# Mutating a helical minibinder against a DUF4332 protein

The starting design is a 75-residue minibinder that lays two helices against a bacterial DUF4332 domain-containing protein. All structures and binding outcomes described here are computed, not measured.

Target sequence: MASTVSVKELKGVSDEIAEKLKAKGISNNLDYLEASKTPADRKSLASDLGIELDLVLEIANRADLSRLHGIAGVYSDLLENAGVDTVKELARRNAENLFAKLAEVNTALQLTTRPISQELVSDIIEQAKSLPATLEY

Starting binder: SKKELEKRVKEIDRLVNKLGLMFFYGSYYFLKELKEKFGLKVSNKEIDEMAYALWDEFMAKLNAIAKKFKEELKQ

Structure prediction before any mutation:
Amino acid sequence: MASTVSVKELKGVSDEIAEKLKAKGISNNLDYLEASKTPADRKSLASDLGIELDLVLEIANRADLSRLHGIAGVYSDLLENAGVDTVKELARRNAENLFAKLAEVNTALQLTTRPISQELVSDIIEQAKSLPATLEY
Amino acid sequence: SKKELEKRVKEIDRLVNKLGLMFFYGSYYFLKELKEKFGLKVSNKEIDEMAYALWDEFMAKLNAIAKKFKEELKQ
Repeated sequence: MASTVSVKELKGVSDEIAEKLKAKGISNNLDYLEASKTPADRKSLASDLGIELDLVLEIANRADLSRLHGIAGVYSDLLENAGVDTVKELARRNAENLFAKLAEVNTALQLTTRPISQELVSDIIEQAKSLPATLEY
Repeated sequence: SKKELEKRVKEIDRLVNKLGLMFFYGSYYFLKELKEKFGLKVSNKEIDEMAYALWDEFMAKLNAIAKKFKEELKQ
């Protein structure tokens, strides 16, 4: 089952954005994904929030990744730098290859002090394969 | 100055963390190679656990050393 987190925990959501989202009845990552589902939804949301369309999509991608159990925000940063922005992209990755890429990225950028385990990488890929598609591009 | 000291301490922390990551991955791939080369039954989960156990001990010793350097910077 998908993990639920408050929109306040999503990267890119300032206090001001969080207040606007709350006023629209959008309290968690799943609410945000539904509200930003289509390109038209994202354009409307960008207008309502007074922010760039790119930021709306960045928040949506983080909301999507936050559906994974065991992914702290810092590991989501690592995935993004390894070229994995969404659950759909994660589901297509080979666990050994992704682990090696994450090792390379984290050694270079030091996004986390504790390395992500091979077991967790394998687990989130399997989770991603079982989670339903959400965002339309 | 206080800001310059903080910057230098953070740089030591960055270097320590970089070495820790290199040690972890070196240990992980070494253990993986032993498993594969000799056909050992140890699981990937057990290899993860072994790599973290080595990493925990290594980082404890490395941080103790780094603490001495940070104390010197404060003088």

On binder helix 1, Tyr25, Tyr28 and Tyr29 gather around the target's Phe99, and Lys32 forms a salt bridge with its Glu96. The binder's Leu21, Phe24 and Tyr25, with Tyr52 and Trp55 from helix 2, surround Pro115 in a target loop. Throughout, residues numbered 96 or higher belong to the target, and all mutations are in the binder. Each design is made from, and compared with, the best so far, called the reference.

## Design 1: N17Q, Y28Q, Y29M, Y52W

Asn17 touches Thr113, Tyr28 and Tyr29 share Phe99, and Tyr52 hydrogen-bonds to the backbone of Pro115 and Ser117. Predicted binding deteriorates versus the reference. The binder shifts, positions 28 and 29 leave Phe99, Gln17 leaves Thr113, and Trp52 keeps only one backbone bond. Lost aromatic packing may outweigh new hydrogen bonds elsewhere.

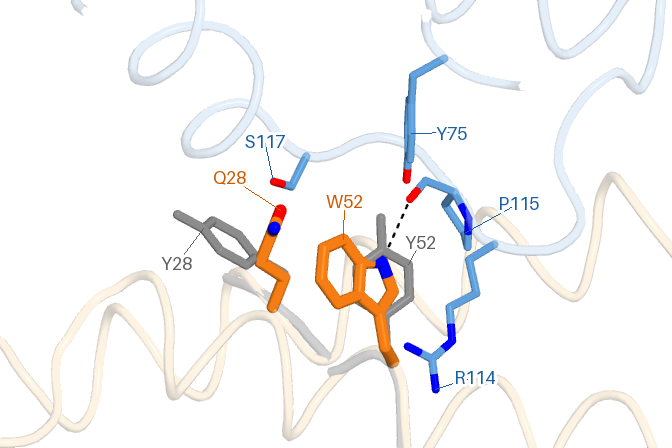
Y52W and Y28Q near target Tyr75, Arg114, Pro115 and Ser117, with the old binder laid onto the new pose (old side chains gray, new orange, target blue). Each close-up shows one of several predicted models, with close polar atoms joined by dashes; the discussion ignores those that don't recur across predictions.

## Design 2: R14L

Arg14, on helix 1, grazes Gln110. The variant is predicted to bind about as well as the reference and is not kept. Leu14 packs against Gln110 and bonds to it through the backbone, with no evident benefit.

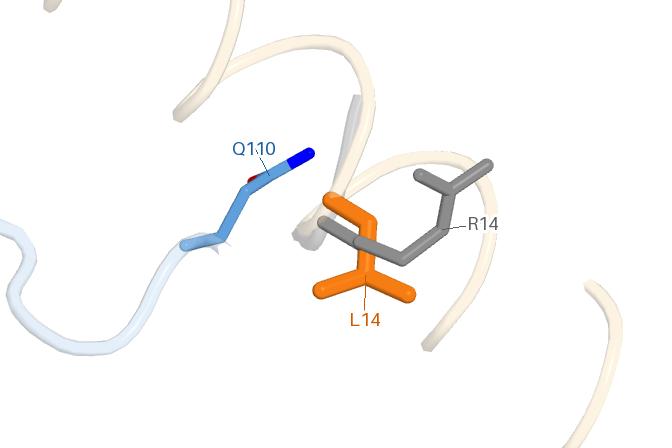
R14L beside target Gln110.

## Design 3: D48E

Asp48, on helix 2, hydrogen-bonds to the backbone of Glu119, near that residue's negative charge. The computed verdict is an improved binder, which becomes the reference. Glu48 bonds to Ser117 and the backbone of both Gln118 and Glu119. Its extra methylene probably brings the carboxylate within reach of these partners, although the like charge remains close.

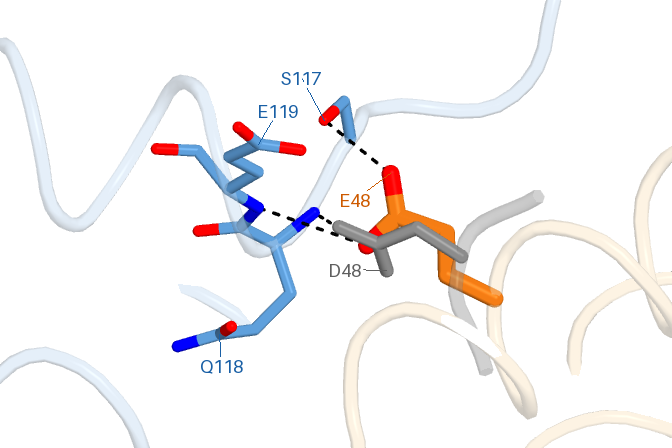
D48E with target Ser117, Gln118 and Glu119.

## Design 4: N17T, K18H, M22Q, Y25W

Asn17 meets Thr113, while Lys18 and Met22 skim Thr107. Tyr25 contacts Phe99, Ala103 and Pro115 and bonds to the Ile116 backbone. Modelled binding is essentially unaffected, and the reference stands. Trp25 retains only Ala103, while Thr17 adds Gln110; the contacts do not explain the even result.

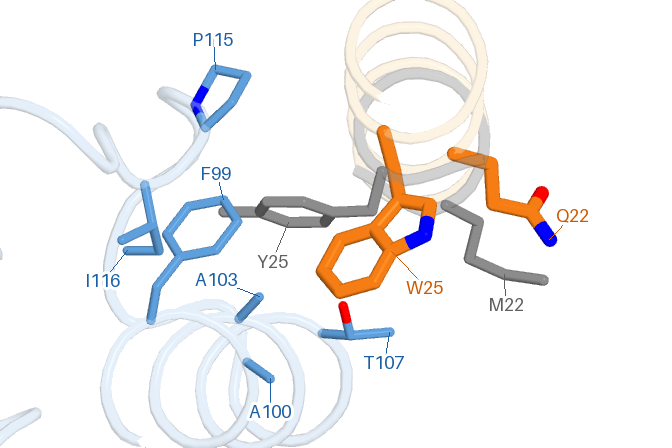
Y25W and M22Q with target Phe99, Ala103, Thr107 and Pro115.

## Design 5: K18E, F24M, Y29I, K32R

Phe24 rests on Pro115 and Tyr29 on Phe99, while both lysines make only glancing contact. The predicted outcome is a large loss of binding. The binder cannot be placed reliably. Removing two rings is a plausible cause, but no mutation is isolated.

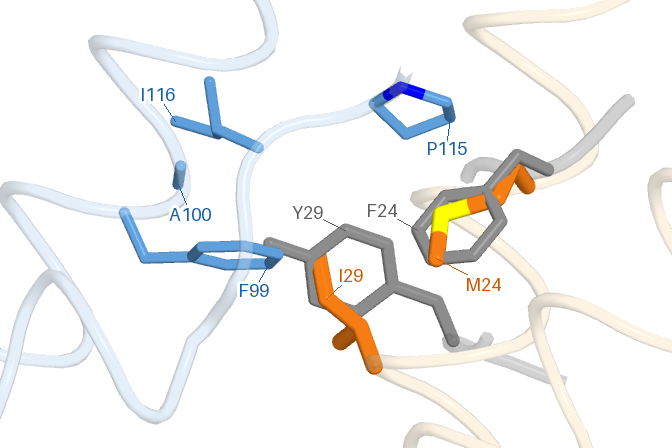
F24M and Y29I with target Phe99, Ala100, Pro115 and Ile116.

## Design 6: Y29F

Tyr29 lies against Phe99, and this mutation removes only its hydroxyl. Predicted binding deteriorates sharply, leaving no dependable model of the complex. The hydroxyl has no identified hydrogen bond to the target, so the contacts offer no explanation.

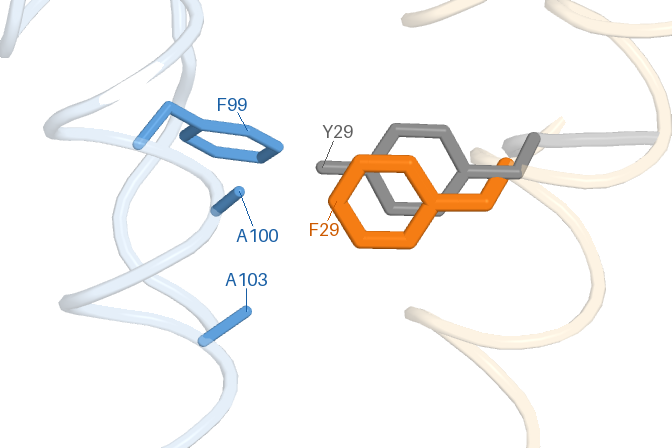
Y29F with target Phe99, Ala100 and Ala103.

## Design 7: R14G, F24A, Y52F

The Arg14 backbone bonds to Gln110, Phe24 touches Pro115, and Tyr52 bonds to the loop backbone. The variant is expected to be a much worse binder, and its placement is uncertain. Glycine may destabilize helix 1, and alanine may leave Pro115 poorly covered.

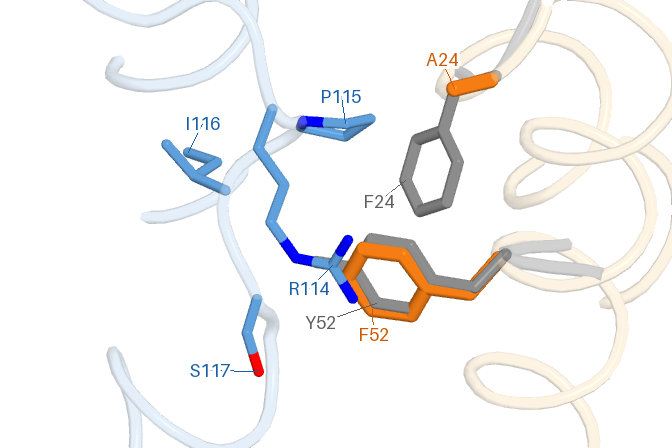
Y52F and F24A along target Arg114 to Ser117.

## Design 8: N17L, F24H, Y52F

All three original residues meet the loop: Asn17 at Thr113, Phe24 at Pro115, and Tyr52 at Arg114, Pro115 and Ser117. The prediction is an improved binder, and all three mutations carry forward. Each new side chain still packs against the loop. Phe52 gives up the backbone hydrogen bonds, but Tyr25 gains a bond to Asn106 and Asp56 a salt bridge to Arg114, which may more than compensate.

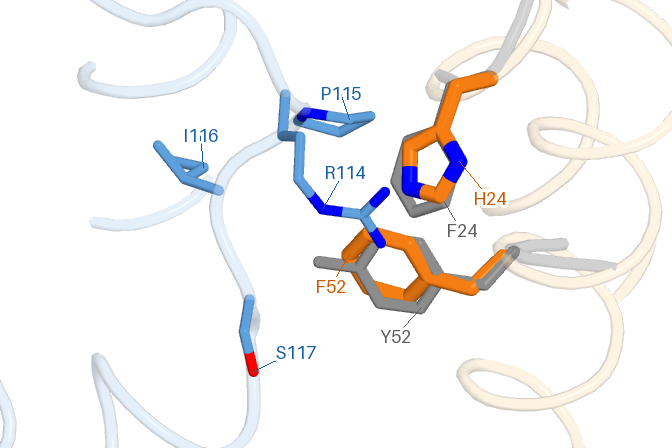
Y52F and F24H along target Arg114 to Ser117.

## Design 9: K18Y, M22Q, Y29F, K32N

Lys18 and Met22 brush Thr107, Tyr29 contacts Phe99, and Lys32 now only grazes Glu96. Modelled binding improves, making this the reference. Tyr18 and Leu21 pack against Thr107, Phe29 spans Phe99 and Ala100, and Tyr28 hydrogen-bonds to Glu96. Broader coverage of this target helix probably helps. Y29F alone fares badly in design 6, so its effect appears to depend on the surrounding sequence.

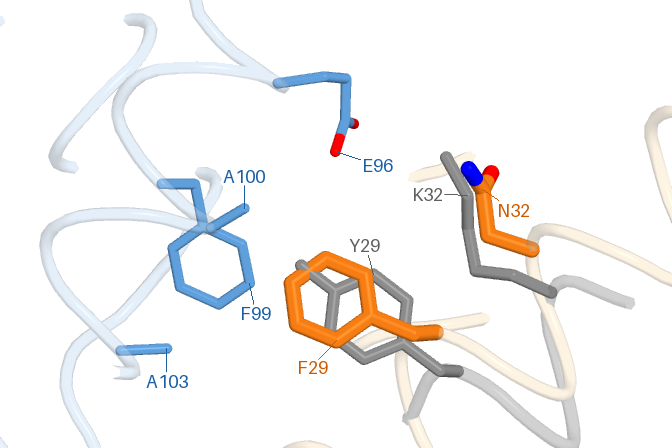
Y29F and K32N with target Glu96, Phe99, Ala100 and Ala103.

## Design 10: L17N, L21Y, Q22M, A60P

Leu17 touches Gln110 and Thr113, and Leu21 sits among Asn106, Thr107 and Pro115. Gln22 skims Thr107, while Ala60 has no lasting contact. The outcome is a predicted loss of binding. Tyr21 bonds to the Thr112 backbone but leaves Asn106, Asn17 loses its packing, and Tyr28 loses its bond to Glu96. Proline may also distort helix 2.

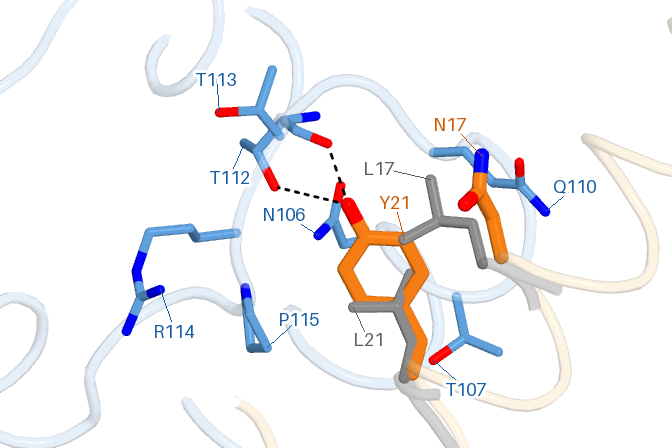
L21Y and L17N with target Asn106, Thr107, Gln110, Thr112 and Thr113.

## Design 11: L17G

Leu17 covers Gln110 and Thr113. Predicted binding weakens relative to the reference. Gly17 scarcely reaches Gln110, Leu21 trades Asn106 for Gln110, and the Asp56 salt bridge disappears. Leucine probably helps seat the loop, and it also favors a helix more than glycine does.

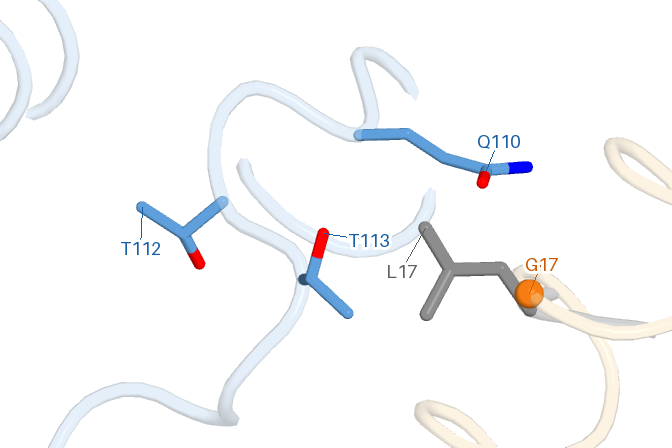
L17G with target Gln110, Thr112 and Thr113.

## Design 12: Y18R, N44Y, D56H

Tyr18 rests on Thr107, Asn44 brushes Glu96, and Asp56 pairs with Arg114. The variant is modelled as a far worse binder, with no trustworthy placement. Losing the negative charge opposite Arg114 may contribute.

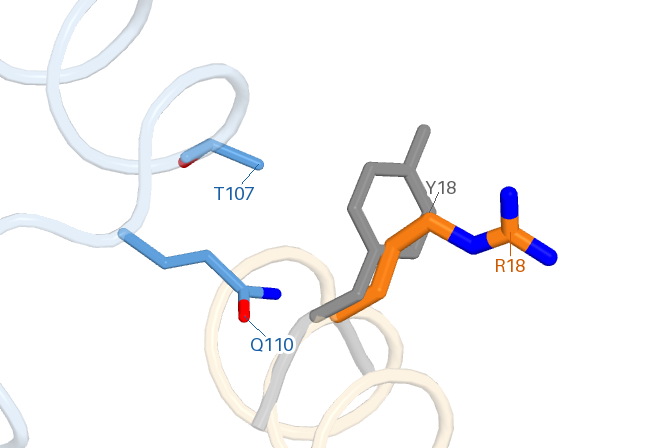
Y18R near target Thr107 and Gln110, with the variant laid onto the reference pose.

## Design 13: L17S, E48M, F52Y, W55F

Leu17, Phe52 and Trp55 line the loop, and Glu48 bonds along Ser117 to Glu119. The computed verdict is a severely impaired binder whose position is unresolved. Methionine cannot reproduce the carboxylate's hydrogen bonds, which is probably part of the cost.

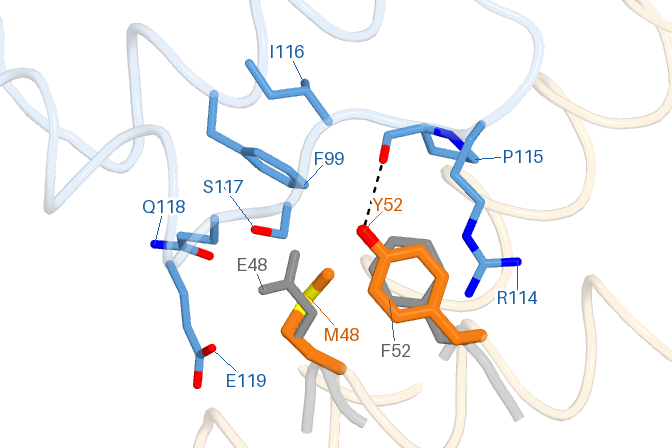
E48M and F52Y with target Phe99 and Arg114 to Glu119.

## Design 14: L17G, F29Y, E48D

Leu17 meets Gln110 and Thr113, Phe29 meets Phe99 and Ala100, and Glu48 holds Ser117 to Glu119. Predicted binding suffers greatly, and no reliable arrangement emerges. Gly17 and Asp48 are each the poorer choice in earlier single comparisons, so their costs may combine.

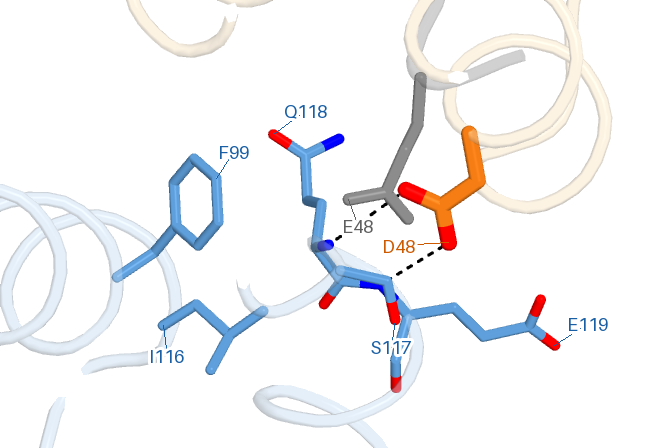
E48D with target Phe99 and Ile116 to Glu119.

## Design 15: L17F, F29M, K45E, D56N

Leu17 packs against the loop and Phe29 against the target helix. Lys45 grazes Glu119, and Asp56 pairs with Arg114. The outcome is a large loss of expected binding, with contacts too uncertain to read. Charge may matter, since Glu45 could repel Glu119 and Asn56 cannot form a salt bridge.

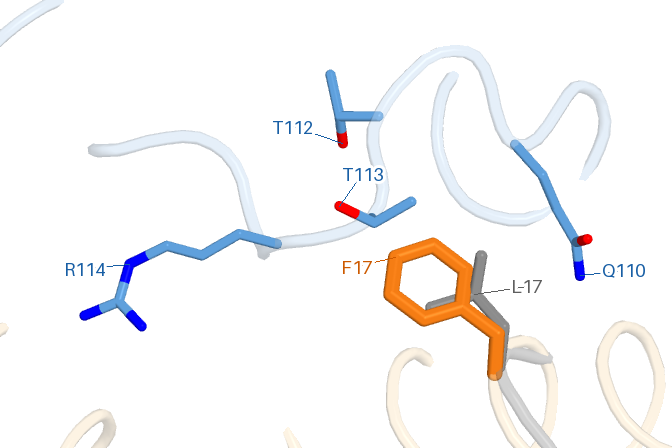
L17F near target Gln110 and Thr112 to Arg114, with the variant laid onto the reference pose.

## Design 16: L21E, H24R, E48D, W55F

Leu21, His24 and Trp55 all touch Pro115, while Glu48 bonds just beyond it. Computed binding deteriorates steeply, and the binder finds no convincing position. Charged side chains probably suit the nonpolar proline ring poorly, and Asp48 again has less reach.

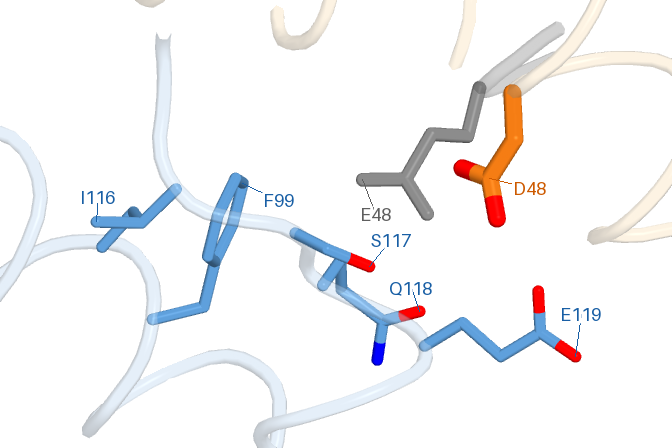
E48D near target Phe99 and Ile116 to Glu119, with the variant laid onto the reference pose.

## Design 17: Y18L

Tyr18 lies against Thr107. The variant is predicted to be about as good a binder as the reference, which is retained. Leu18 only skims Thr107 and Gln110, suggesting that close packing here is dispensable.

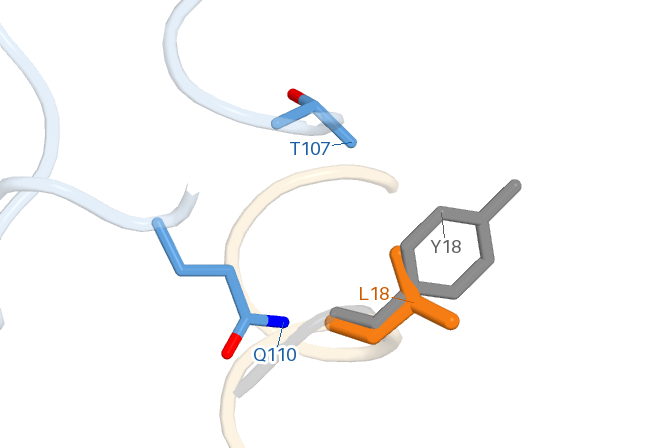
Y18L with target Thr107 and Gln110.

## Design 18: D56S

Asp56 forms the salt bridge from helix 2 to Arg114. The prediction is an impaired binder. Ser56 makes no lasting contact, and Leu21 loses Asn106 and Thr107. The charge pair may therefore help position both helices.

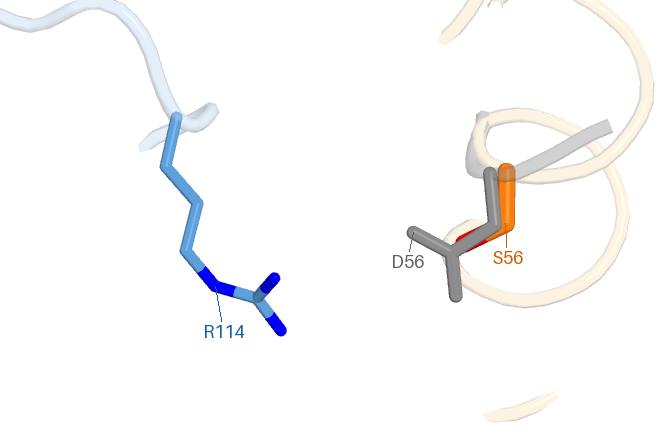
D56S beside target Arg114.

## The resulting binder

Design 9 is the best overall, carrying N17L, K18Y, M22Q, F24H, Y29F, K32N, D48E and Y52F. Its interface is modelled with confidence, and it is predicted to bind far better than the starting design.

Final binder: SKKELEKRVKEIDRLVLYLGLQFHYGSYFFLNELKEKFGLKVSNKEIEEMAFALWDEFMAKLNAIAKKFKEELKQ

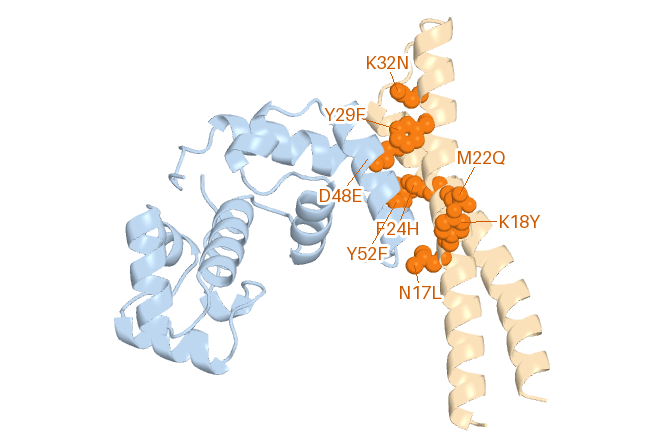
The final complex, with the target pale blue, the binder pale orange and side chains that differ from the start as orange spheres.

## What the target wants from a binder

The predictions favor aromatic and nonpolar packing around two target residues. The binder's Leu21, His24, Tyr25, Phe52 and Trp55 surround Pro115, while Tyr25, Tyr28 and Phe29 cover Phe99. Most of these positions change only in groups, so their individual preferences remain uncertain.

Single mutations give firmer guidance. The predictions favor glutamate over aspartate at binder position 48 to reach Ser117 through Glu119, aspartate over serine at 56 to pair with Arg114, and leucine over glycine at 17 to cover Gln110 and Thr113. Positions 14 and 18 both tolerate leucine.

The predictions argue against shortening Glu48 or neutralizing Asp56, and against combinations that strip rings from around Phe99, crowd charges against Pro115, or put glycine or proline into the helices. Position 29 needs particular care, because phenylalanine there accompanies a predicted gain in one background and produces a large predicted loss in another.